# Reading an antibody interface on a Streptomyces tail terminator

The starting design is an antibody Fv that sits against the loops, helices and strands of a tail terminator protein from Streptomyces, using both its heavy chain (HC) and its light chain (LC).

Target sequence, which may be one domain of the protein: MTAYLLPDSEAIVIEAVGVYLDKEFGVKPTIRVAMPNDWYDLFPLVMIRKSSGTARDSNHLDAGVFTVHAFHNSRREASLLARQVRASLKAACTERFRSKSEPGNPGLSHFKEVTGPLYSPGDTQLNHPDVHRFVASYIVHSHR

Starting design: VH: QVQLQESGPGLVKPSETLSLTCTVSGFSLTDNSGHWVRQAPGKGLEWLGVIHSDGNTLYNTPFTSRLTISVDTSKNQFSLKLSSVTAADTAVYYCARMSDQTFSHWGQGTLVTVSS VL: EIVLTQSPDFQSVTPKEKVTITCRASQSVGKQLHWYQQKPDQSPKLLIKHASTLESGIPSRFSGSGSGTDFTLTINSLEAEDAATYYCQQSYINLRTFGQGTKLEIK

Residues are numbered sequentially along each chain, not by an antibody scheme. The HC binding loops CDR-H1 and CDR-H2 meet target Arg32, Pro36, Asn37, Asp38 and Leu42, while CDR-H3 lies against target Tyr40 and Asp41. The LC reaches target Thr30, Asp41, His72, Asn73, Glu77 and Asp130.

Every structure and every shift in binding here comes from computation, not experiment. Each round edits the best design so far and is compared with it.

## The heavy chain around target Arg32 and Asp38

Round 1 makes the edit HC Asn56Gly in CDR-H2, where the asparagine rests against target Arg32. For predicted binding, is this variant an upgrade or a downgrade?

Result: An upgrade, and the edit is carried forward. The glycine only grazes target Arg32, while HC His52 gains close contact with target Asp38. Glycine allows backbone shapes that other residues resist, so it may let the loop settle more comfortably.

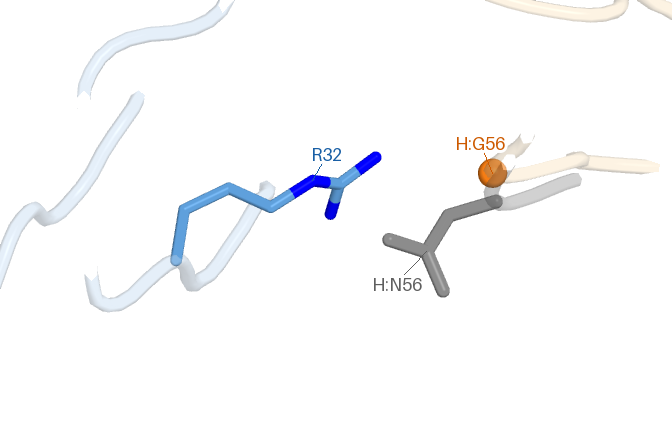
HC Asn56Gly beside target Arg32, with the old side chain in gray, the new residue in orange and the target in blue. In every panel, a dashed line is a polar contact in that particular model; only those that persist from model to model count as bonds in the text.

Round 2 tries HC Ser33Thr in CDR-H1. The serine lightly touches target Asp38 and Asp41. Does the variant show enhanced predicted affinity over the best design so far?

Result: No, greatly diminished, and the edit is dropped. The variant cannot be placed reliably on the target, so its contacts are unknown. Threonine keeps the hydroxyl and adds a methyl branch, which suggests that there is little spare room here.

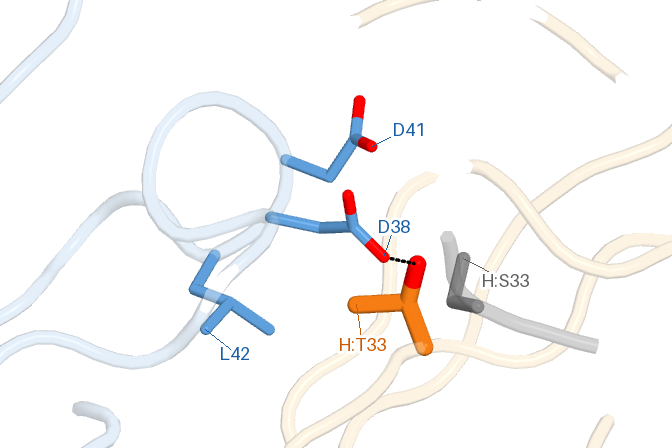
HC Ser33Thr with target Asp38, Asp41 and Leu42.

## CDR-H3, CDR-L3 and CDR-H2

Round 3 pairs HC Gln101Leu with LC Ile93Tyr. The glutamine, in CDR-H3, hydrogen-bonds to target Asn73 and the backbone of target Tyr40. The isoleucine, in CDR-L3, leans on target Pro44. What consequence does the pair have for modelled binding?

Result: Binding is predicted to become much weaker, and neither edit is kept. No dependable bound arrangement emerges. Leucine cannot make the amide's hydrogen bonds, and tyrosine may crowd the proline, but this round cannot separate the two effects.

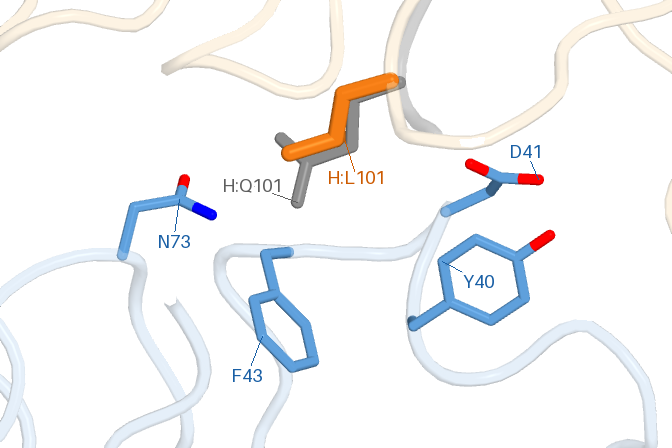
HC Gln101Leu, with the variant laid onto the earlier design's pose, among target Tyr40, Asp41, Phe43 and Asn73.

Round 4 combines HC Ser99Arg with LC Ile93Val. The CDR-H3 serine has no lasting contact with the target, and the isoleucine lies against target Pro44. Is this variant a predicted upgrade or downgrade?

Result: Neither; it is a sideways move, and both edits are set aside. The arginine just brushes target Asp41, and the shorter valine only skims target Pro44. LC Asn94 gains a hydrogen bond to the backbone of target Lys28, while HC His52 loses its packing against target Asp38. These gains and losses may cancel.

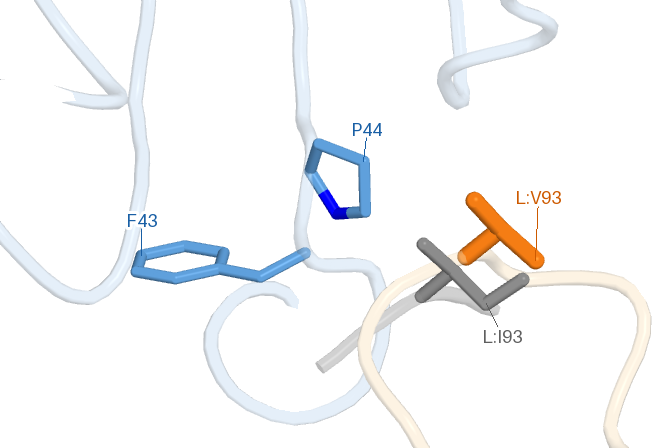
LC Ile93Val next to target Phe43 and Pro44.

Round 5 makes the edit HC Asp54Tyr in CDR-H2. The aspartate forms a salt bridge with target Arg32 and sits against target Pro36. Is the variant's computed affinity enhanced over the best design so far?

Result: No, it is sharply diminished, so the aspartate stays. The variant's position on the target is too uncertain to show contacts. A large neutral ring cannot replace the charge pairing with the arginine, and it probably fits poorly in a space suited to a short side chain.

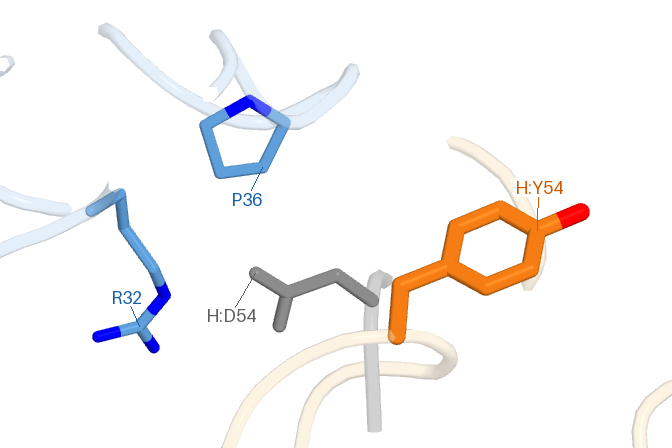
HC Asp54Tyr, with the variant overlaid on the earlier design's pose, near target Arg32 and Pro36.

Round 6 tries HC Ser99Leu alone, at the CDR-H3 serine that has no regular partner on the target. What does this edit do to predicted binding?

Result: Essentially nothing, and the serine is retained. The leucine makes glancing contact with target Asp41. As in round 4, LC Asn94 gains a bond to the backbone of target Lys28 and HC His52 loses packing against target Asp38. Serine, arginine and leucine fare alike, so this side chain seems to contribute little.

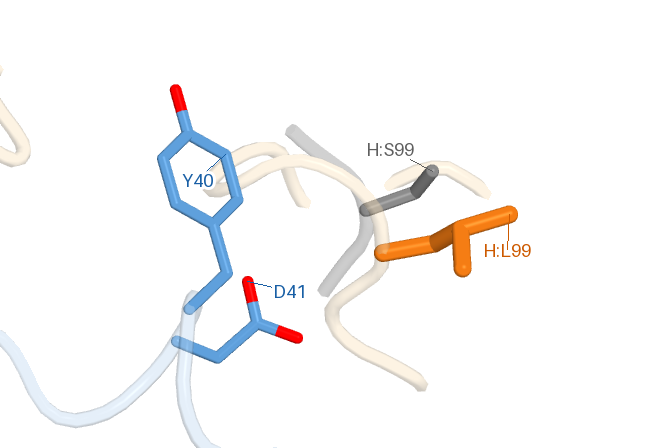
HC Ser99Leu with target Tyr40 and Asp41.

## CDR-L1, CDR-H1 and the base of CDR-H3

Round 7 introduces LC Gly30Leu in CDR-L1, where the glycine makes no consistent contact with the target. For modelled binding, is that an upgrade or a downgrade?

Result: An upgrade, and the leucine joins the best design so far. It lightly touches target Ser74 and Glu77, although HC His52 loses its packing against target Asp38. The added side chain may cover some surface that glycine cannot reach, but such faint contacts are only a partial explanation.

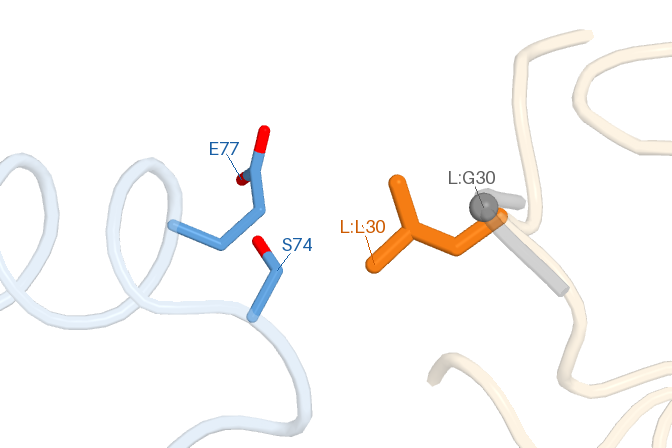
LC Gly30Leu beside target Ser74 and Glu77.

Round 8 makes the edit HC Asn32Tyr in CDR-H1. The asparagine only just reaches target Asp38. Does this variant show enhanced predicted affinity?

Result: Yes, enhanced, and the tyrosine is carried forward. Its contact with target Asp38 is just as faint, so the contacts do not explain the gain. One possibility is that the ring steadies the antibody's own loop.

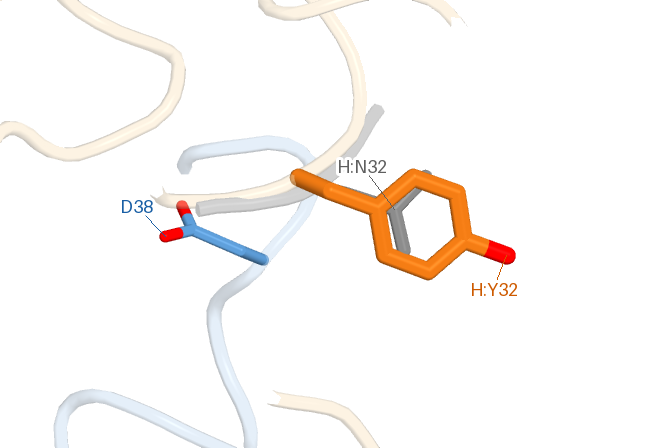
HC Asn32Tyr near target Asp38.

Round 9 tries HC Ser104Asp at the base of CDR-H3, where the serine does not engage the target. What consequence is this edit expected to have for binding?

Result: None to speak of; predicted binding is about the same, and the edit is not kept. The aspartate also finds no steady partner, and its charge is probably too far from the target to matter.

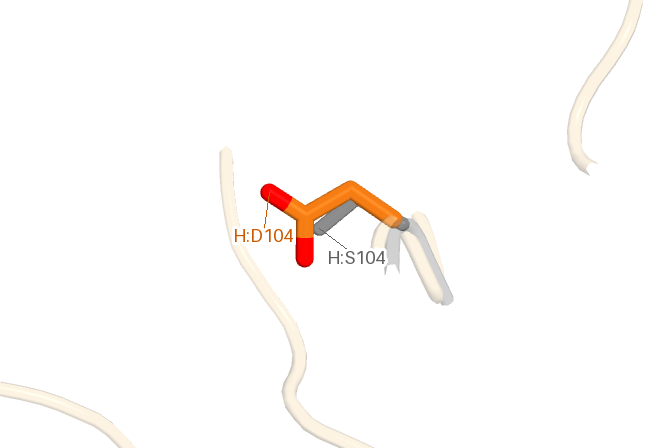
HC Ser104Asp, with no target residue close enough to be drawn.

Round 10 makes the edit HC Tyr32Trp, replacing the CDR-H1 tyrosine that brushes target Asp38. Is the variant an upgrade or a downgrade in computed binding?

Result: A large downgrade, so the tyrosine stays. Tryptophan also just brushes target Asp38, and again the contacts offer no explanation. If tyrosine does support the loop, the larger double ring may be too bulky to do the same job.

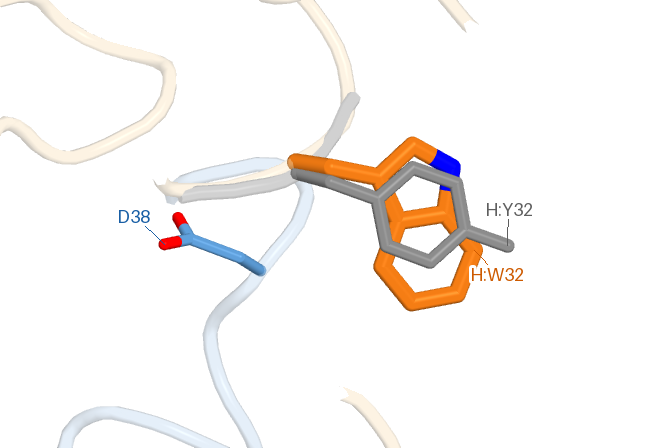
HC Tyr32Trp near target Asp38.

## The heavy chain along target Asn37 to Leu42

Round 11 pairs HC Ser33Gly in CDR-H1 with HC Gly55Arg in CDR-H2. The serine grazes target Asp38, and HC Gly55 has no stable target contact. Is predicted affinity enhanced over the best design so far?

Result: Yes, enhanced, and both edits are carried forward. The backbone of HC Gly33 hydrogen-bonds to target Asp38, and HC His52 fits closely against that aspartate again. HC Arg55 finds no lasting partner. Removing the serine side chain may let the aspartate approach the backbone, which would fit threonine's poor showing in round 2. Neither edit is tested alone, however, so neither can take the credit.

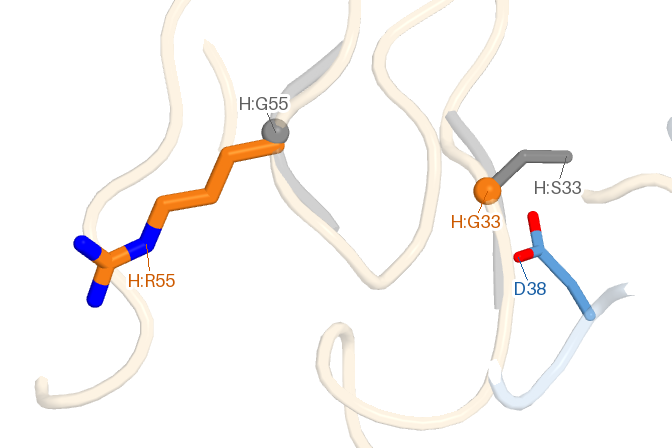
HC Ser33Gly and HC Gly55Arg with target Asp38.

Round 12 tries HC Gln101Tyr. This CDR-H3 glutamine lies against target Tyr40 and hydrogen-bonds to that residue's backbone and to target Asn73, while its own backbone bonds to target Asp41. How does the edit affect modelled binding?

Result: Binding is predicted to become much weaker, and the edit is dropped. The tyrosine still rests on target Tyr40 but makes none of those hydrogen bonds. Target Asp41 gains contacts with HC His35, HC His52 and LC Arg96, yet loses its bond to the backbone of HC Asp100. LC Leu30 and LC Asn94 also lose the contacts they have by now with target Asn73 and Lys28, respectively. The ring seems to shift the interface in ways that the new contacts do not repay.

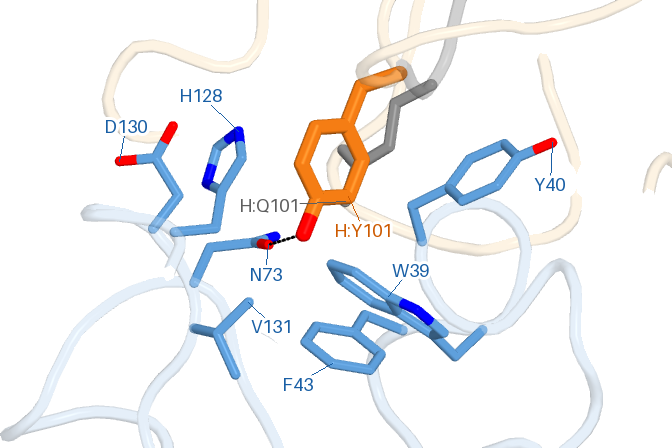
HC Gln101Tyr among target residues including Tyr40, Phe43, Asn73, His128 and Asp130.

Round 13 makes the edit HC Ser53Asp in CDR-H2. The serine nestles against target Asp38, bonding to it through both side chain and backbone, and also hydrogen-bonds to the target backbone at Asn37 and Asp38. Is this a predicted upgrade or downgrade?

Result: A steep downgrade, so the serine stays. The new carboxylate lies close to the like charge of target Asp38. HC His52 loses both its hydrogen bond and its packing with that residue, and HC Asp54 comes away from target Pro36. Repulsion probably disrupts the loop's whole network.

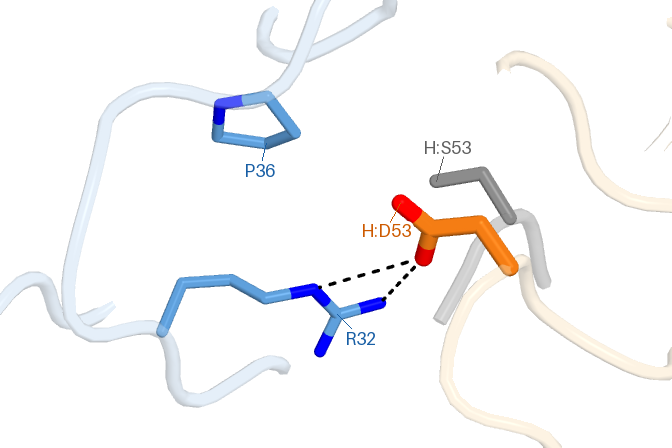
HC Ser53Asp, with the old binder laid onto the new pose, near target Arg32 and Pro36.

Round 14 tries HC Gln101Ser, shortening the CDR-H3 residue that contacts target Tyr40, Asp41 and Asn73. Does the variant show enhanced computed affinity?

Result: No, greatly diminished, and the glutamine is retained. Serine keeps only the backbone bond to target Asp41, and LC Leu30 loses its contact with target Asn73. Taken with the tyrosine and leucine variants, this suggests that the site needs both glutamine's reach and its amide.

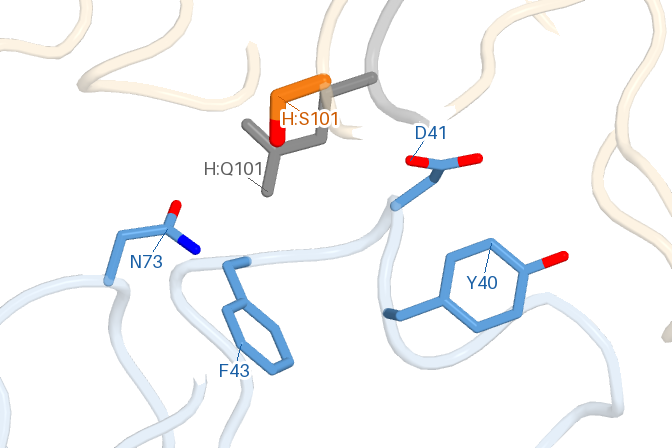
HC Gln101Ser with target Tyr40, Asp41, Phe43 and Asn73.

Round 15 makes the edit HC His52Leu in CDR-H2. The histidine hydrogen-bonds to target Asp38 and presses against both it and target Leu42. What consequence does the edit have for predicted binding?

Result: Binding is expected to become far weaker, and the histidine stays. No trustworthy placement is found for the variant. Leucine might suit the neighbouring target leucine, but it offers the aspartate no hydrogen bond, and covering a charge without a polar partner is usually costly.

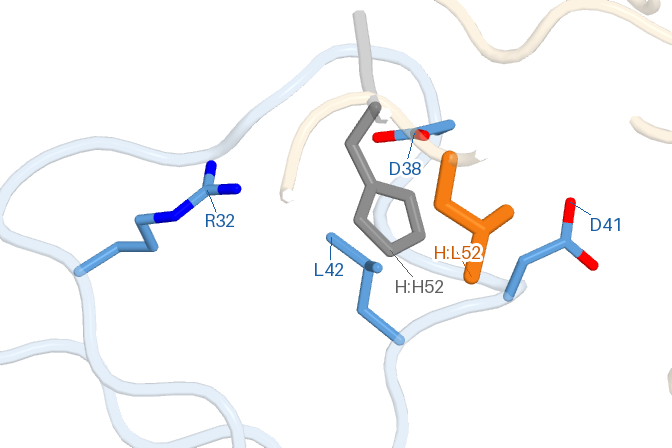
HC His52Leu with target Arg32, Asp38, Asp41 and Leu42.

## The interface as a whole

The best design overall is the one from round 11. It carries HC Asn32Tyr, Ser33Gly, Gly55Arg and Asn56Gly, together with LC Gly30Leu. It is predicted to bind far better than the starting design, and its interface is modelled with confidence.

Final design: VH: QVQLQESGPGLVKPSETLSLTCTVSGFSLTDYGGHWVRQAPGKGLEWLGVIHSDRGTLYNTPFTSRLTISVDTSKNQFSLKLSSVTAADTAVYYCARMSDQTFSHWGQGTLVTVSS VL: EIVLTQSPDFQSVTPKEKVTITCRASQSVLKQLHWYQQKPDQSPKLLIKHASTLESGIPSRFSGSGSGTDFTLTINSLEAEDAATYYCQQSYINLRTFGQGTKLEIK

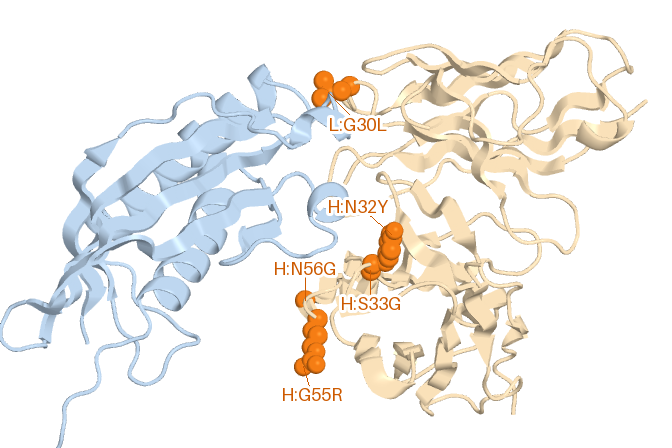
The whole final complex, with the target in pale blue, the binder in pale orange and the side chains that differ from the start as orange spheres.

The predictions favor a binder that meets the target stretch from Asn37 to Asp41 with well-placed hydrogen bonds. Around target Asp38, they favor histidine at HC 52, a small neutral hydroxyl at HC 53 and an accessible backbone at HC 33, with a negative charge at HC 54 to pair with target Arg32. At HC 101 they favor glutamine, whose amide spans target Tyr40 and Asn73 while the CDR-H3 backbone holds target Asp41.

On the LC side, Tyr92 bonds to target Glu77, Asn94 to target Lys28 and Thr30, and Arg96 to the backbone of target Asp41, though no round edits these LC residues. At the margins, the predictions prefer leucine at LC 30, which ends up against target Asn73, along with tyrosine at HC 32 and glycine at HC 56. HC 99 and HC 104 appear indifferent to the edits tried.

The predictions argue against a negative charge at HC 53, branching at HC 33, tryptophan at HC 32, and trading the polar partners at HC 52, 54 and 101 for side chains that cannot make the same bonds.